# Fitting a minibinder to a DUF3617 protein

Let's begin with a tyrosine. It sits on a loop of our target, a DUF3617 domain-containing protein from Sphingomonadaceae, and offers a broad aromatic ring to a site rich in methionine, valine and leucine.

Here is the target: MKRYATIAAIALAVLAAGCGAKDDKSKDAGTAAGSAARSQEEIRQEAAKLDKPRPGKYRQVSEVKQIDVPGLPSQMADQMKSTLQKSQVNEFCLTSAEAEKGYRDMFHDVGQNRECTYSRFDVDGGKLDAQMECTSKEGGKAVLTLGGTVAEDNSDITVKMDMTGDAQVGGQMKMTVHVNTKRIGDCQG

And here is our starting minibinder, 87 residues long: QHSKSSRIPFPFKRIIIIARIIARLFFYLSKLLKKDKKNKDKKKKKLEIAVRIFEMLFRLLFNGDDEDPDEVIDYFEKLIDLFKKAQ

The two are predicted to dock like this:
Amino acid sequence: MKRYATIAAIALAVLAAGCGAKDDKSKDAGTAAGSAARSQEEIRQEAAKLDKPRPGKYRQVSEVKQIDVPGLPSQMADQMKSTLQKSQVNEFCLTSAEAEKGYRDMFHDVGQNRECTYSRFDVDGGKLDAQMECTSKEGGKAVLTLGGTVAEDNSDITVKMDMTGDAQVGGQMKMTVHVNTKRIGDCQG
Amino acid sequence: QHSKSSRIPFPFKRIIIIARIIARLFFYLSKLLKKDKKNKDKKKKKLEIAVRIFEMLFRLLFNGDDEDPDEVIDYFEKLIDLFKKAQ
Repeated sequence: MKRYATIAAIALAVLAAGCGAKDDKSKDAGTAAGSAARSQEEIRQEAAKLDKPRPGKYRQVSEVKQIDVPGLPSQMADQMKSTLQKSQVNEFCLTSAEAEKGYRDMFHDVGQNRECTYSRFDVDGGKLDAQMECTSKEGGKAVLTLGGTVAEDNSDITVKMDMTGDAQVGGQMKMTVHVNTKRIGDCQG
Repeated sequence: QHSKSSRIPFPFKRIIIIARIIARLFFYLSKLLKKDKKNKDKKKKKLEIAVRIFEMLFRLLFNGDDEDPDEVIDYFEKLIDLFKKAQ
């Protein structure tokens, strides 16, 4: 496993690390694919419905639209909002080799552990609607939602995070991020 | 050309990975705040550190600098471990 597995080990030590789930011989996992969670292969197949992107130079503009952290003192919350509610611009080159892979494998790596599972993952006509639910042995829940459009030369995605800490603590955090990515030309060289 | 590497060719994988790290930090912070209800100074200091870690994560999520996401992930895991030990 790559270094991504190291973070998964901290987050995953909760559930999936002990299972050896890759070697799962459960016939139910292959046939009944419960409505509560999507399998890795189901995610891969659905993500493959997204059009492959064109190779080229892309400009990504990201913006934190809302942050709501009711458990923070108002001064800290205001400072956090002021720092984070800015547009960020990133440009990158997507090579022909990367573009040819498409989106097929972009989602399944992050949904394969037992701490986080996709409860919804749908692609229809370039529209993505995905929801990932995560739980923690520390007694919290997070819901991550990705929704929007993905086309061969642009994407427009809203990311929502809704986090609830231990029920007795009552901590909450909600965040909305908008990410727009657009092809702006050929890669240099 | 700014891209040092094509290890994260699209924003989805990076966005999801960083969002999970943010959620993990939030869960830990929530638990710590419960434990430190009576010690206002210690609670405030931990909140300030957590806010700074959140700010760093959000900047990395949307910053196009050529950081390897696996290295960023490893760095924040170590910071969280240090944060836990500072109890």

That tyrosine is target Tyr103, and it meets Phe10 in the binder's leading loop and Phe12 at the start of its first helix. This helix continues across the target's hydrophobic strands, while the second covers target Met76, Met80 and Leu84.

Every structure and every effect on binding here comes from a computer prediction, and none is measured. Each step introduces three binder mutations together into the best design so far, which we call the template, so any explanation resting on one residue is an inference.

## The helices and their hydrophobic partners

When Ser3 to Glu, Lys44 to Tyr and Asp70 to Ser are introduced, the predicted complex is about as tight, and we keep the template. The binder shifts, but Tyr44 rests on target Met76 just as the lysine does. The other two positions make no lasting contact in either form.

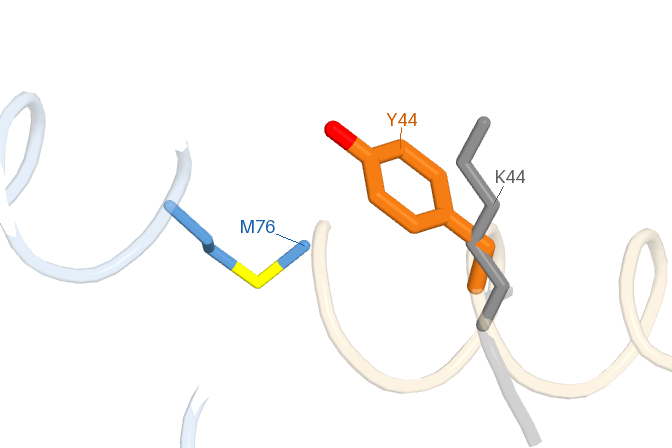
Lys44 to Tyr is shown beside target Met76, with the old side chain gray, the new one orange and the target blue. Dashes in these pictures mark polar contacts in a single prediction; the discussion ignores those that don't recur across predictions.

Next come Ile17 to Val, Ser30 to Val and Phe58 to Leu: a better binder in the prediction, and our new template. In the first helix, Val17 gives up target Val110, but Val30 settles onto target Val169 and Gly171, a loop that serine only grazes. In the second, Leu58 keeps target Leu84 and trades Met175 for Val64. Better nonpolar fit in a shifted pose may explain the gain.

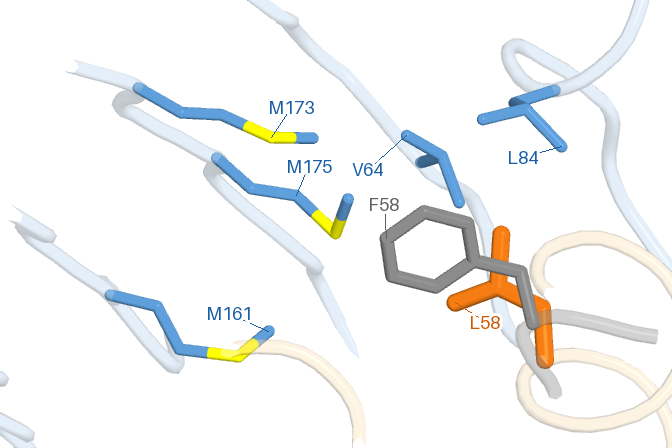
Phe58 to Leu appears among target Val64, Leu84, Met161, Met173 and Met175.

## The leading loop and the helical faces

With Arg7 to Asn, Leu47 to Glu and Glu55 to Arg, the modelled complex seems more loosely bound. Asn7 still touches target Glu98 but loses the backbone hydrogen bond to it, along with the contact on target Phe92. Glu47 lets go of target Met80, and reversing the charge at 55 removes a salt bridge to target Lys86. Any of these could matter, and the template stays.

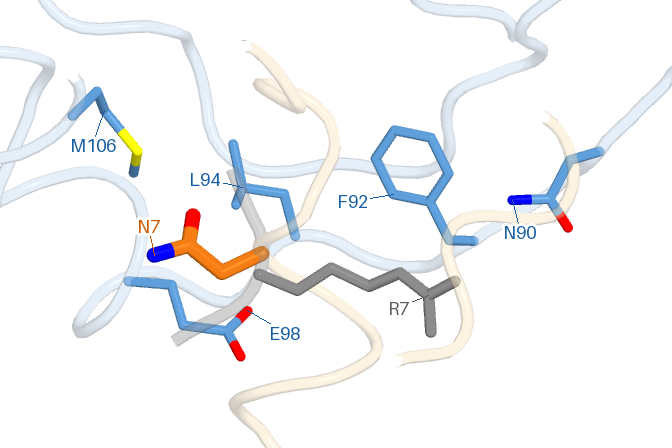
Arg7 to Asn is shown near target Phe92, Leu94 and Glu98.

The predicted outcome for Phe10 to Leu, Arg20 to Leu and Tyr28 to Leu, compared with the template, is a gain, so we carry all three forward. In the template, Phe10 lies on target Ile157 and Val179, whereas Leu10 nestles among target Tyr103, Val150, Ser155 and Ile157. Leu20 gives up a salt bridge to target Glu115 but still covers target Cys116 and Cys134. Leucine plausibly suits both of these largely nonpolar patches. Position 28 only brushes target Glu138 either way.

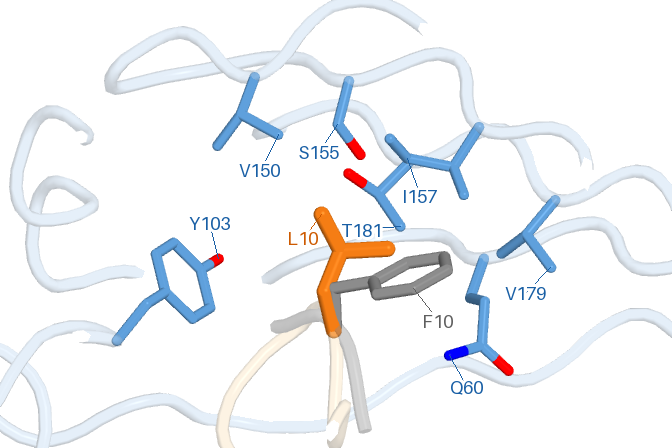
Phe10 to Leu sits among target Tyr103, Val150, Ser155 and Ile157.

The variant with Ile21 to Lys, Leu58 to Phe and Ile73 to Gln is expected to bind less avidly than the template, so we leave it. Phe58 keeps leucine's partners and adds target Met175, but the binder shifts, and its Arg7 and Ile8 leave target Phe92 and Pro53. Positions 21 and 73 have no steady partner, so making them polar may act through the binder's own fold.

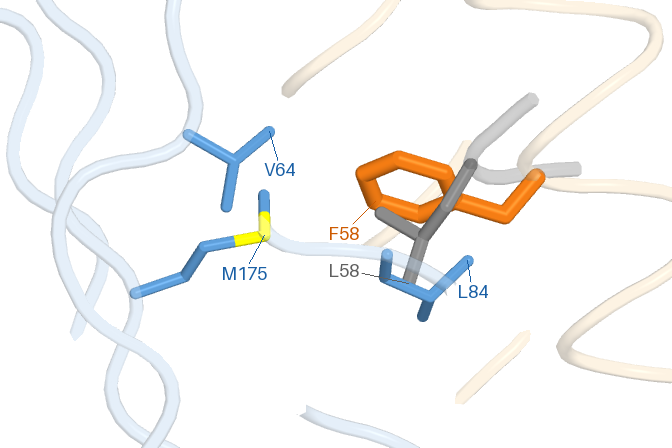
Leu58 to Phe is shown with target Val64, Leu84 and Met175, the old binder laid onto the new pose.

With Asn63 to Met, Asp70 to Tyr and Glu77 to Tyr, predicted engagement of the target wanes, and the template stands. Asn63, just past the second helix, hydrogen bonds to target Gln88 and Asn90. Methionine lacks that amide and leans on target Lys86 as the pose moves. Neither new tyrosine in the third helix finds a partner to compensate.

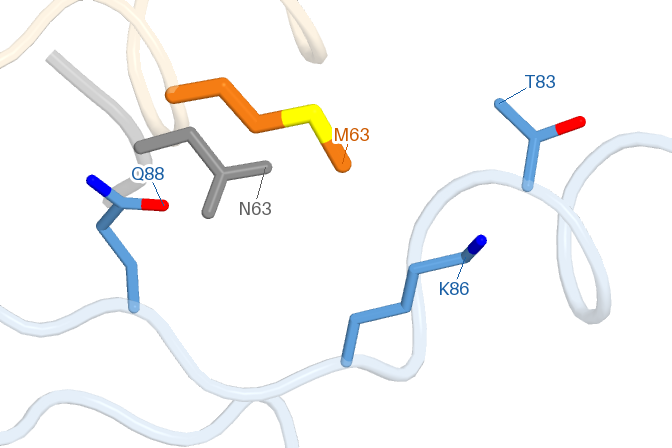
Asn63 to Met appears near target Thr83, Lys86 and Gln88, with the old binder overlaid on the new pose.

When Arg7 to Ser, Phe54 to Gly and Leu61 to Ala are introduced, the predicted complex is far weaker, and we discard them. Ser7 loses target Phe92 and a backbone hydrogen bond with target Cys93. Glycine removes the ring covering target Met80 and Leu84 and may loosen the second helix, while Ala61 loses a faint touch on target Val177.

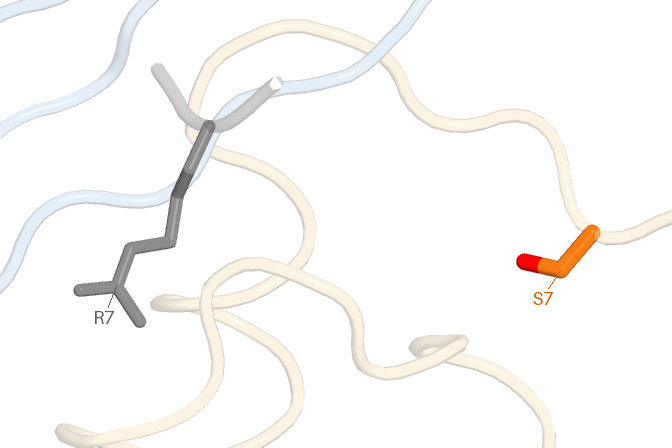
Arg7 to Ser is shown with the old binder laid onto the new pose and no target residue close enough to draw.

Now Arg7 to Glu, Leu33 to Ile and Glu55 to Met: a poorer binder than the template by prediction, so we move on. Position 7 again loses target Phe92 and Cys93, and its negative charge may sit badly near target Glu98. Met55 exchanges the salt bridge to target Lys86 for contact with target Gln79 and Met80. Position 33 stays peripheral.

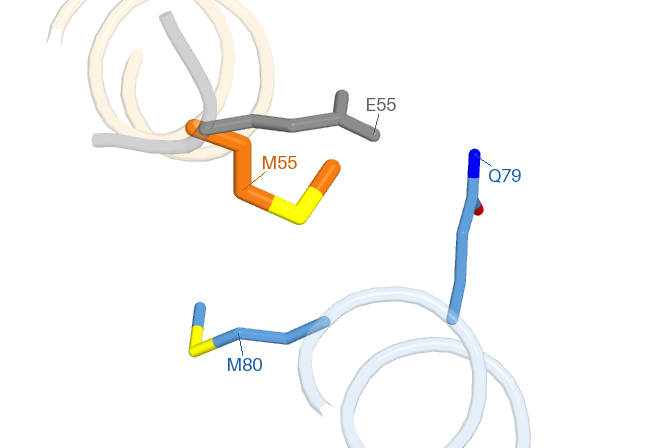
Glu55 to Met lies beside target Gln79 and Met80, with the old binder overlaid on the new pose.

## Around the target's tyrosine and strands

With Leu10 to Val, Phe12 to Arg and Arg59 to Gln, the modelled complex seems looser, and we keep the template. Val10 makes a backbone hydrogen bond to target Tyr103 and touches Thr181, but no longer reaches Val150 or Ile157. Phe12 lies among target Tyr103, Met106, Phe107, Leu128 and Ile157, whereas arginine only skims Met106, probably because this greasy pocket is a poor home for a charge. Position 59 remains marginal.

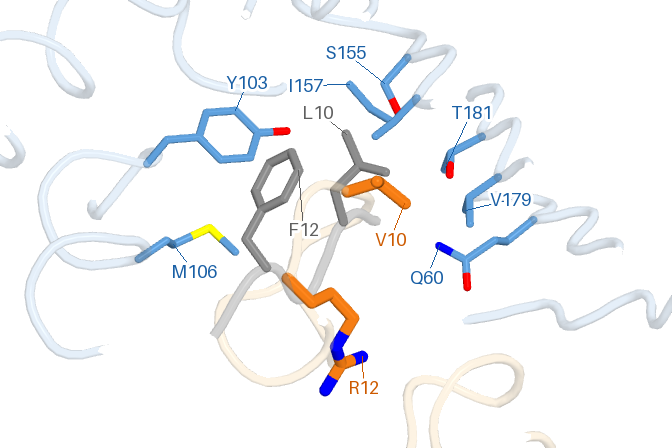
Leu10 to Val and Phe12 to Arg are shown with target Tyr103, Met106, Ile157 and Thr181.

For Leu10 to Gln, Leu47 to Ile and Phe62 to Tyr, the computed outcome is a loss, and the template holds. Polar Gln10 abandons leucine's pocket and just grazes target Met106, while Ile47 drops target Met80. Tyr62 gains a hydrogen bond to the backbone of target Lys86 but leaves target Val177 and Val179. That bond apparently cannot repay the lost hydrophobic contact.

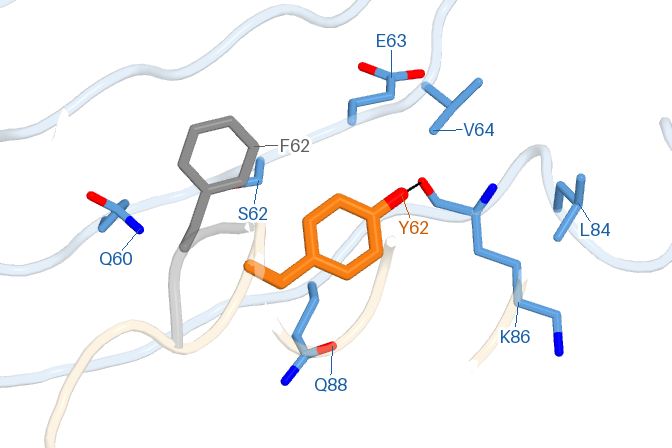
Phe62 to Tyr appears near target Ser62, Lys86 and Gln88.

The variant with Arg7 to Lys, Leu10 to Pro and Glu55 to Ala is expected to bind far less avidly, and we set it aside. Lysine keeps arginine's charge but none of its contacts, suggesting that charge alone is insufficient. Pro10 touches target Tyr103 and Met106 without reaching Val150 or Ile157, and alanine cannot pair with target Lys86.

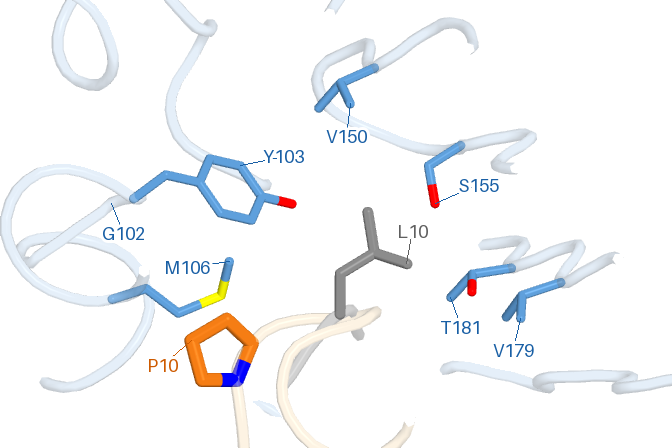
Leu10 to Pro is shown among target Tyr103, Met106, Val150 and Ser155.

With Pro9 to Phe, Phe27 to Trp and Phe62 to Tyr, predicted engagement falls sharply, so the template stays. Phe9 keeps target Phe92 and adds Met106, but loses Pro53, Tyr58, Leu94, Thr181 and a backbone hydrogen bond to Gln60. Trp27 retains only target Gly140 and Met163 from a much broader patch, and Tyr62 again trades the valines for polar contacts. The larger rings may simply fit poorly.

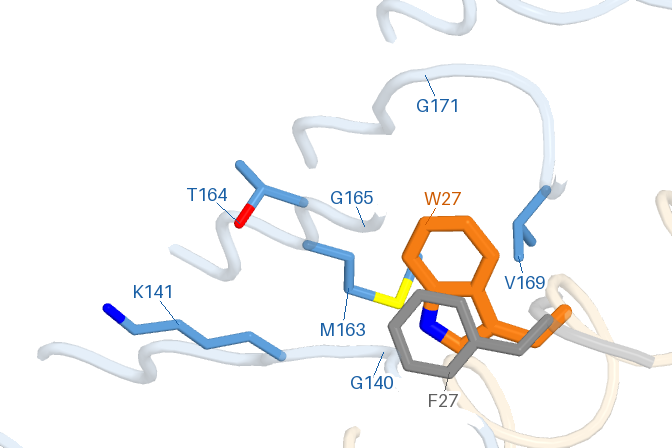
Phe27 to Trp lies near target Gly140, Lys141, Met163 and Gly165.

## The methionines and the flanking loops

When Leu47 to Tyr, Arg59 to Asn and Asp70 to Asn are introduced, the predicted binding is little different, and we keep the template. Tyr47 adds target Leu72, Gln79 and a hydrogen bond to the Met76 backbone. Asn59 hydrogen bonds to target Gln88, and Asn70 stays free. The contacts don't explain why these additions bring no benefit.

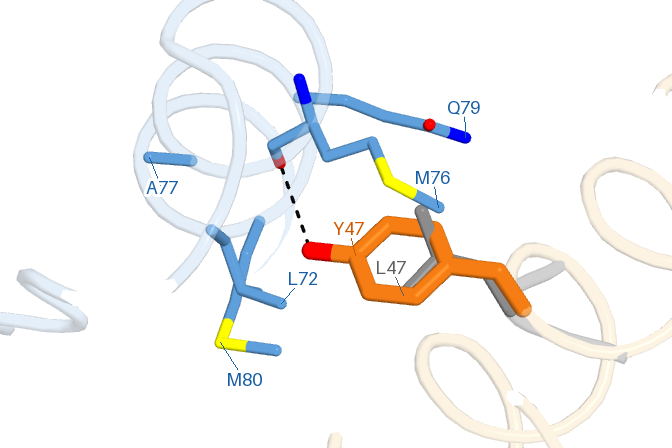
Leu47 to Tyr is shown beside target Leu72, Met76, Gln79 and Met80.

Consider Val17 to Ile, Phe27 to Asp and Asp74 to Asn: a poorer binder in the prediction, and one we pass over. Positions 17 and 74 have no steady partners before or after, so suspicion falls on 27. A ring spread over target Ser136, Gly140, Met163 and Gly165 gives way to a negative charge near target Glu138, which should repel it.

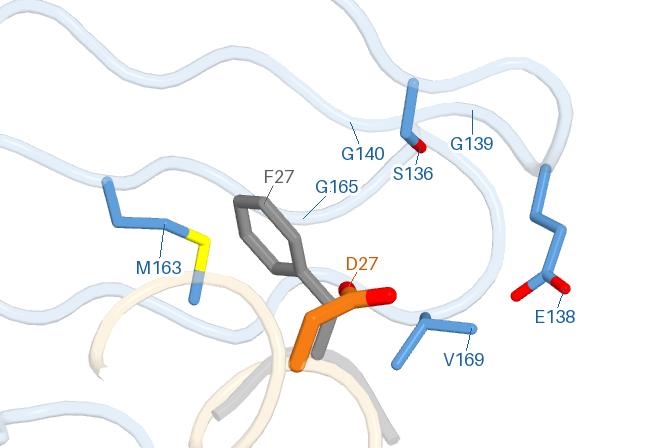
Phe27 to Asp appears among target Ser136, Glu138, Gly140 and Met163.

With Phe26 to Leu, Glu55 to Asp and Glu77 to Ala, the modelled complex seems less tightly bound, and the template remains. Leu26 keeps target Met163 and finds Met80, but loses Val69, Gly171, Gln172 and Met173. Asp55 keeps its charge yet loses the bridge to target Lys86, so reach may matter at both positions. Position 77 has no lasting contact either way.

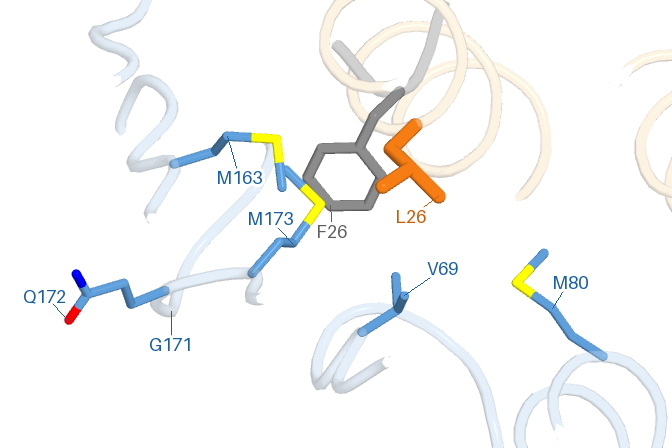
Phe26 to Leu is shown with target Val69, Met80, Met163 and Met173.

The predicted outcome for Leu20 to Met, Ile21 to Thr and Leu28 to Gln is a loss against the template, so none is kept. Met20 retains both target cysteines and adds target Gly111, Gln28 rests on target Glu138, and Thr21 stays clear. These contacts don't account for the result, though binder Phe26 does slip off target Met163.

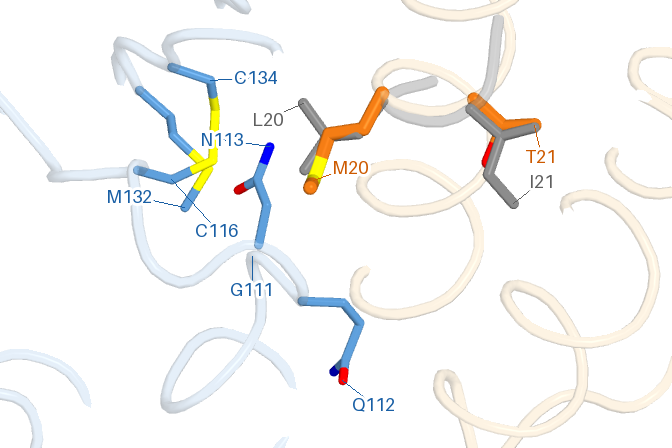
Leu20 to Met and Ile21 to Thr appear with target Gly111, Cys116, Met132 and Cys134.

## The polar edges of the site

The variant with Lys34 to Ser, Leu47 to Ile and Asp70 to His is expected to bind about as well as the template, which we retain. Ser34 touches target Val169 but loses hydrogen bonds to that loop's backbone, and Ile47 largely withdraws from target Met76 and Met80. A hydrogen bond from His70 to target Arg114 may compensate. Notice that binder Arg7 and Ile8 lose contacts here too, so such changes need not bring a penalty.

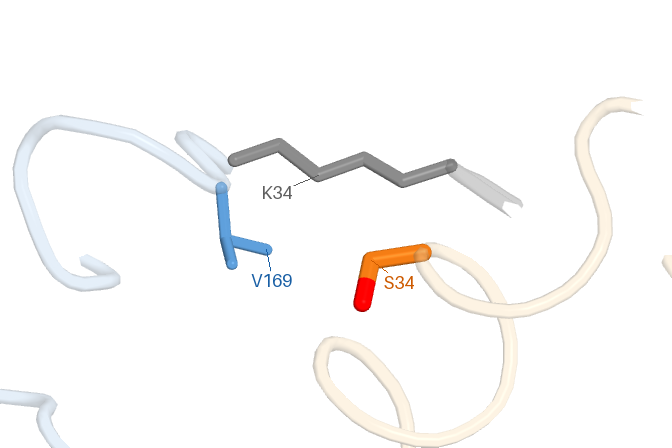
Lys34 to Ser is shown beside target Val169, with the old binder laid onto the new pose.

With Ile8 to Gln, Phe62 to Val and Asn63 to Thr, predicted engagement intensifies, and this becomes the template. Gln8 gives up target Pro53 and Leu94 but stays against Tyr103 and Met106, and hydrogen bonds to the backbone of target Glu98 and Gly102. Next door, binder Arg7 gains a salt bridge to that glutamate. Val62 leaves target Val177 and Val179, keeps Ser62 and adds Gln60, Gln88 and Asn90. Its backbone hydrogen bond to Asn90 may offset the bonds that Thr63 loses.

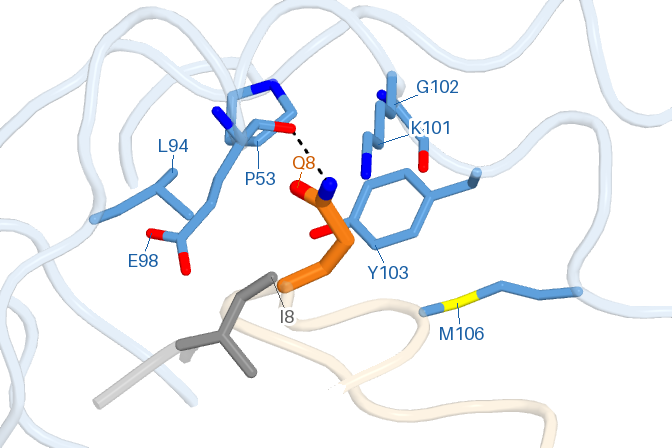
Ile8 to Gln sits among target Glu98, Gly102, Tyr103 and Met106.

## What this target wants

That template is our best design, predicted to bind far better than the start. It carries Ile8 to Gln, Phe10 to Leu, Ile17 to Val, Arg20 to Leu, Tyr28 to Leu, Ser30 to Val, Phe58 to Leu, Phe62 to Val and Asn63 to Thr.

Here is its sequence: QHSKSSRQPLPFKRIIVIALIIARLFFLLVKLLKKDKKNKDKKKKKLEIAVRIFEMLLRLLVTGDDEDPDEVIDYFEKLIDLFKKAQ

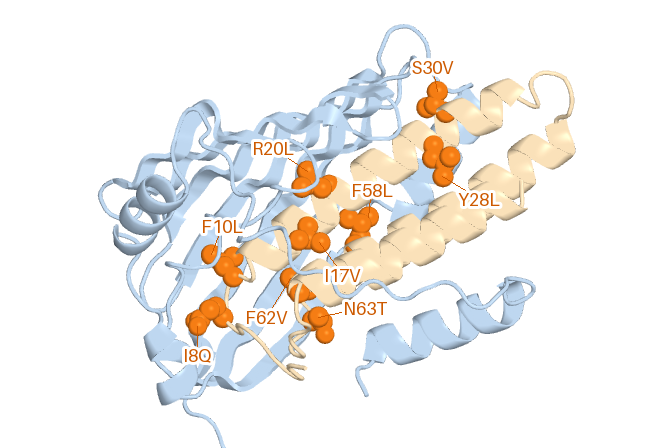
The whole final complex shows the target in pale blue and the binder in pale orange, with side chains that differ from the start as orange spheres.

Remembering that no mutation is tested alone, what do the predictions favor? In the binder's leading loop, they favor arginine at 7, a hydrogen-bonding glutamine at 8, proline at 9 and leucine at 10, which joins Phe12 against target Tyr103. Along the first helix, they favor aliphatic side chains at 16, 20 and 30 and phenylalanines at 26 and 27. Along the second, they favor hydrophobic Phe54 and Leu58, a compact Val62, and a glutamate at 55 long enough to reach target Lys86. Binder positions 44, 47 and 70 appear more forgiving.

The predictions disfavor designs that put charged or polar groups at 10, 12 or 27, enlarge the rings at 9 and 27, or strip the side chain from 54. They favor a binder that covers the hydrophobic middle snugly and places its hydrogen bonds and salt bridges around the edges.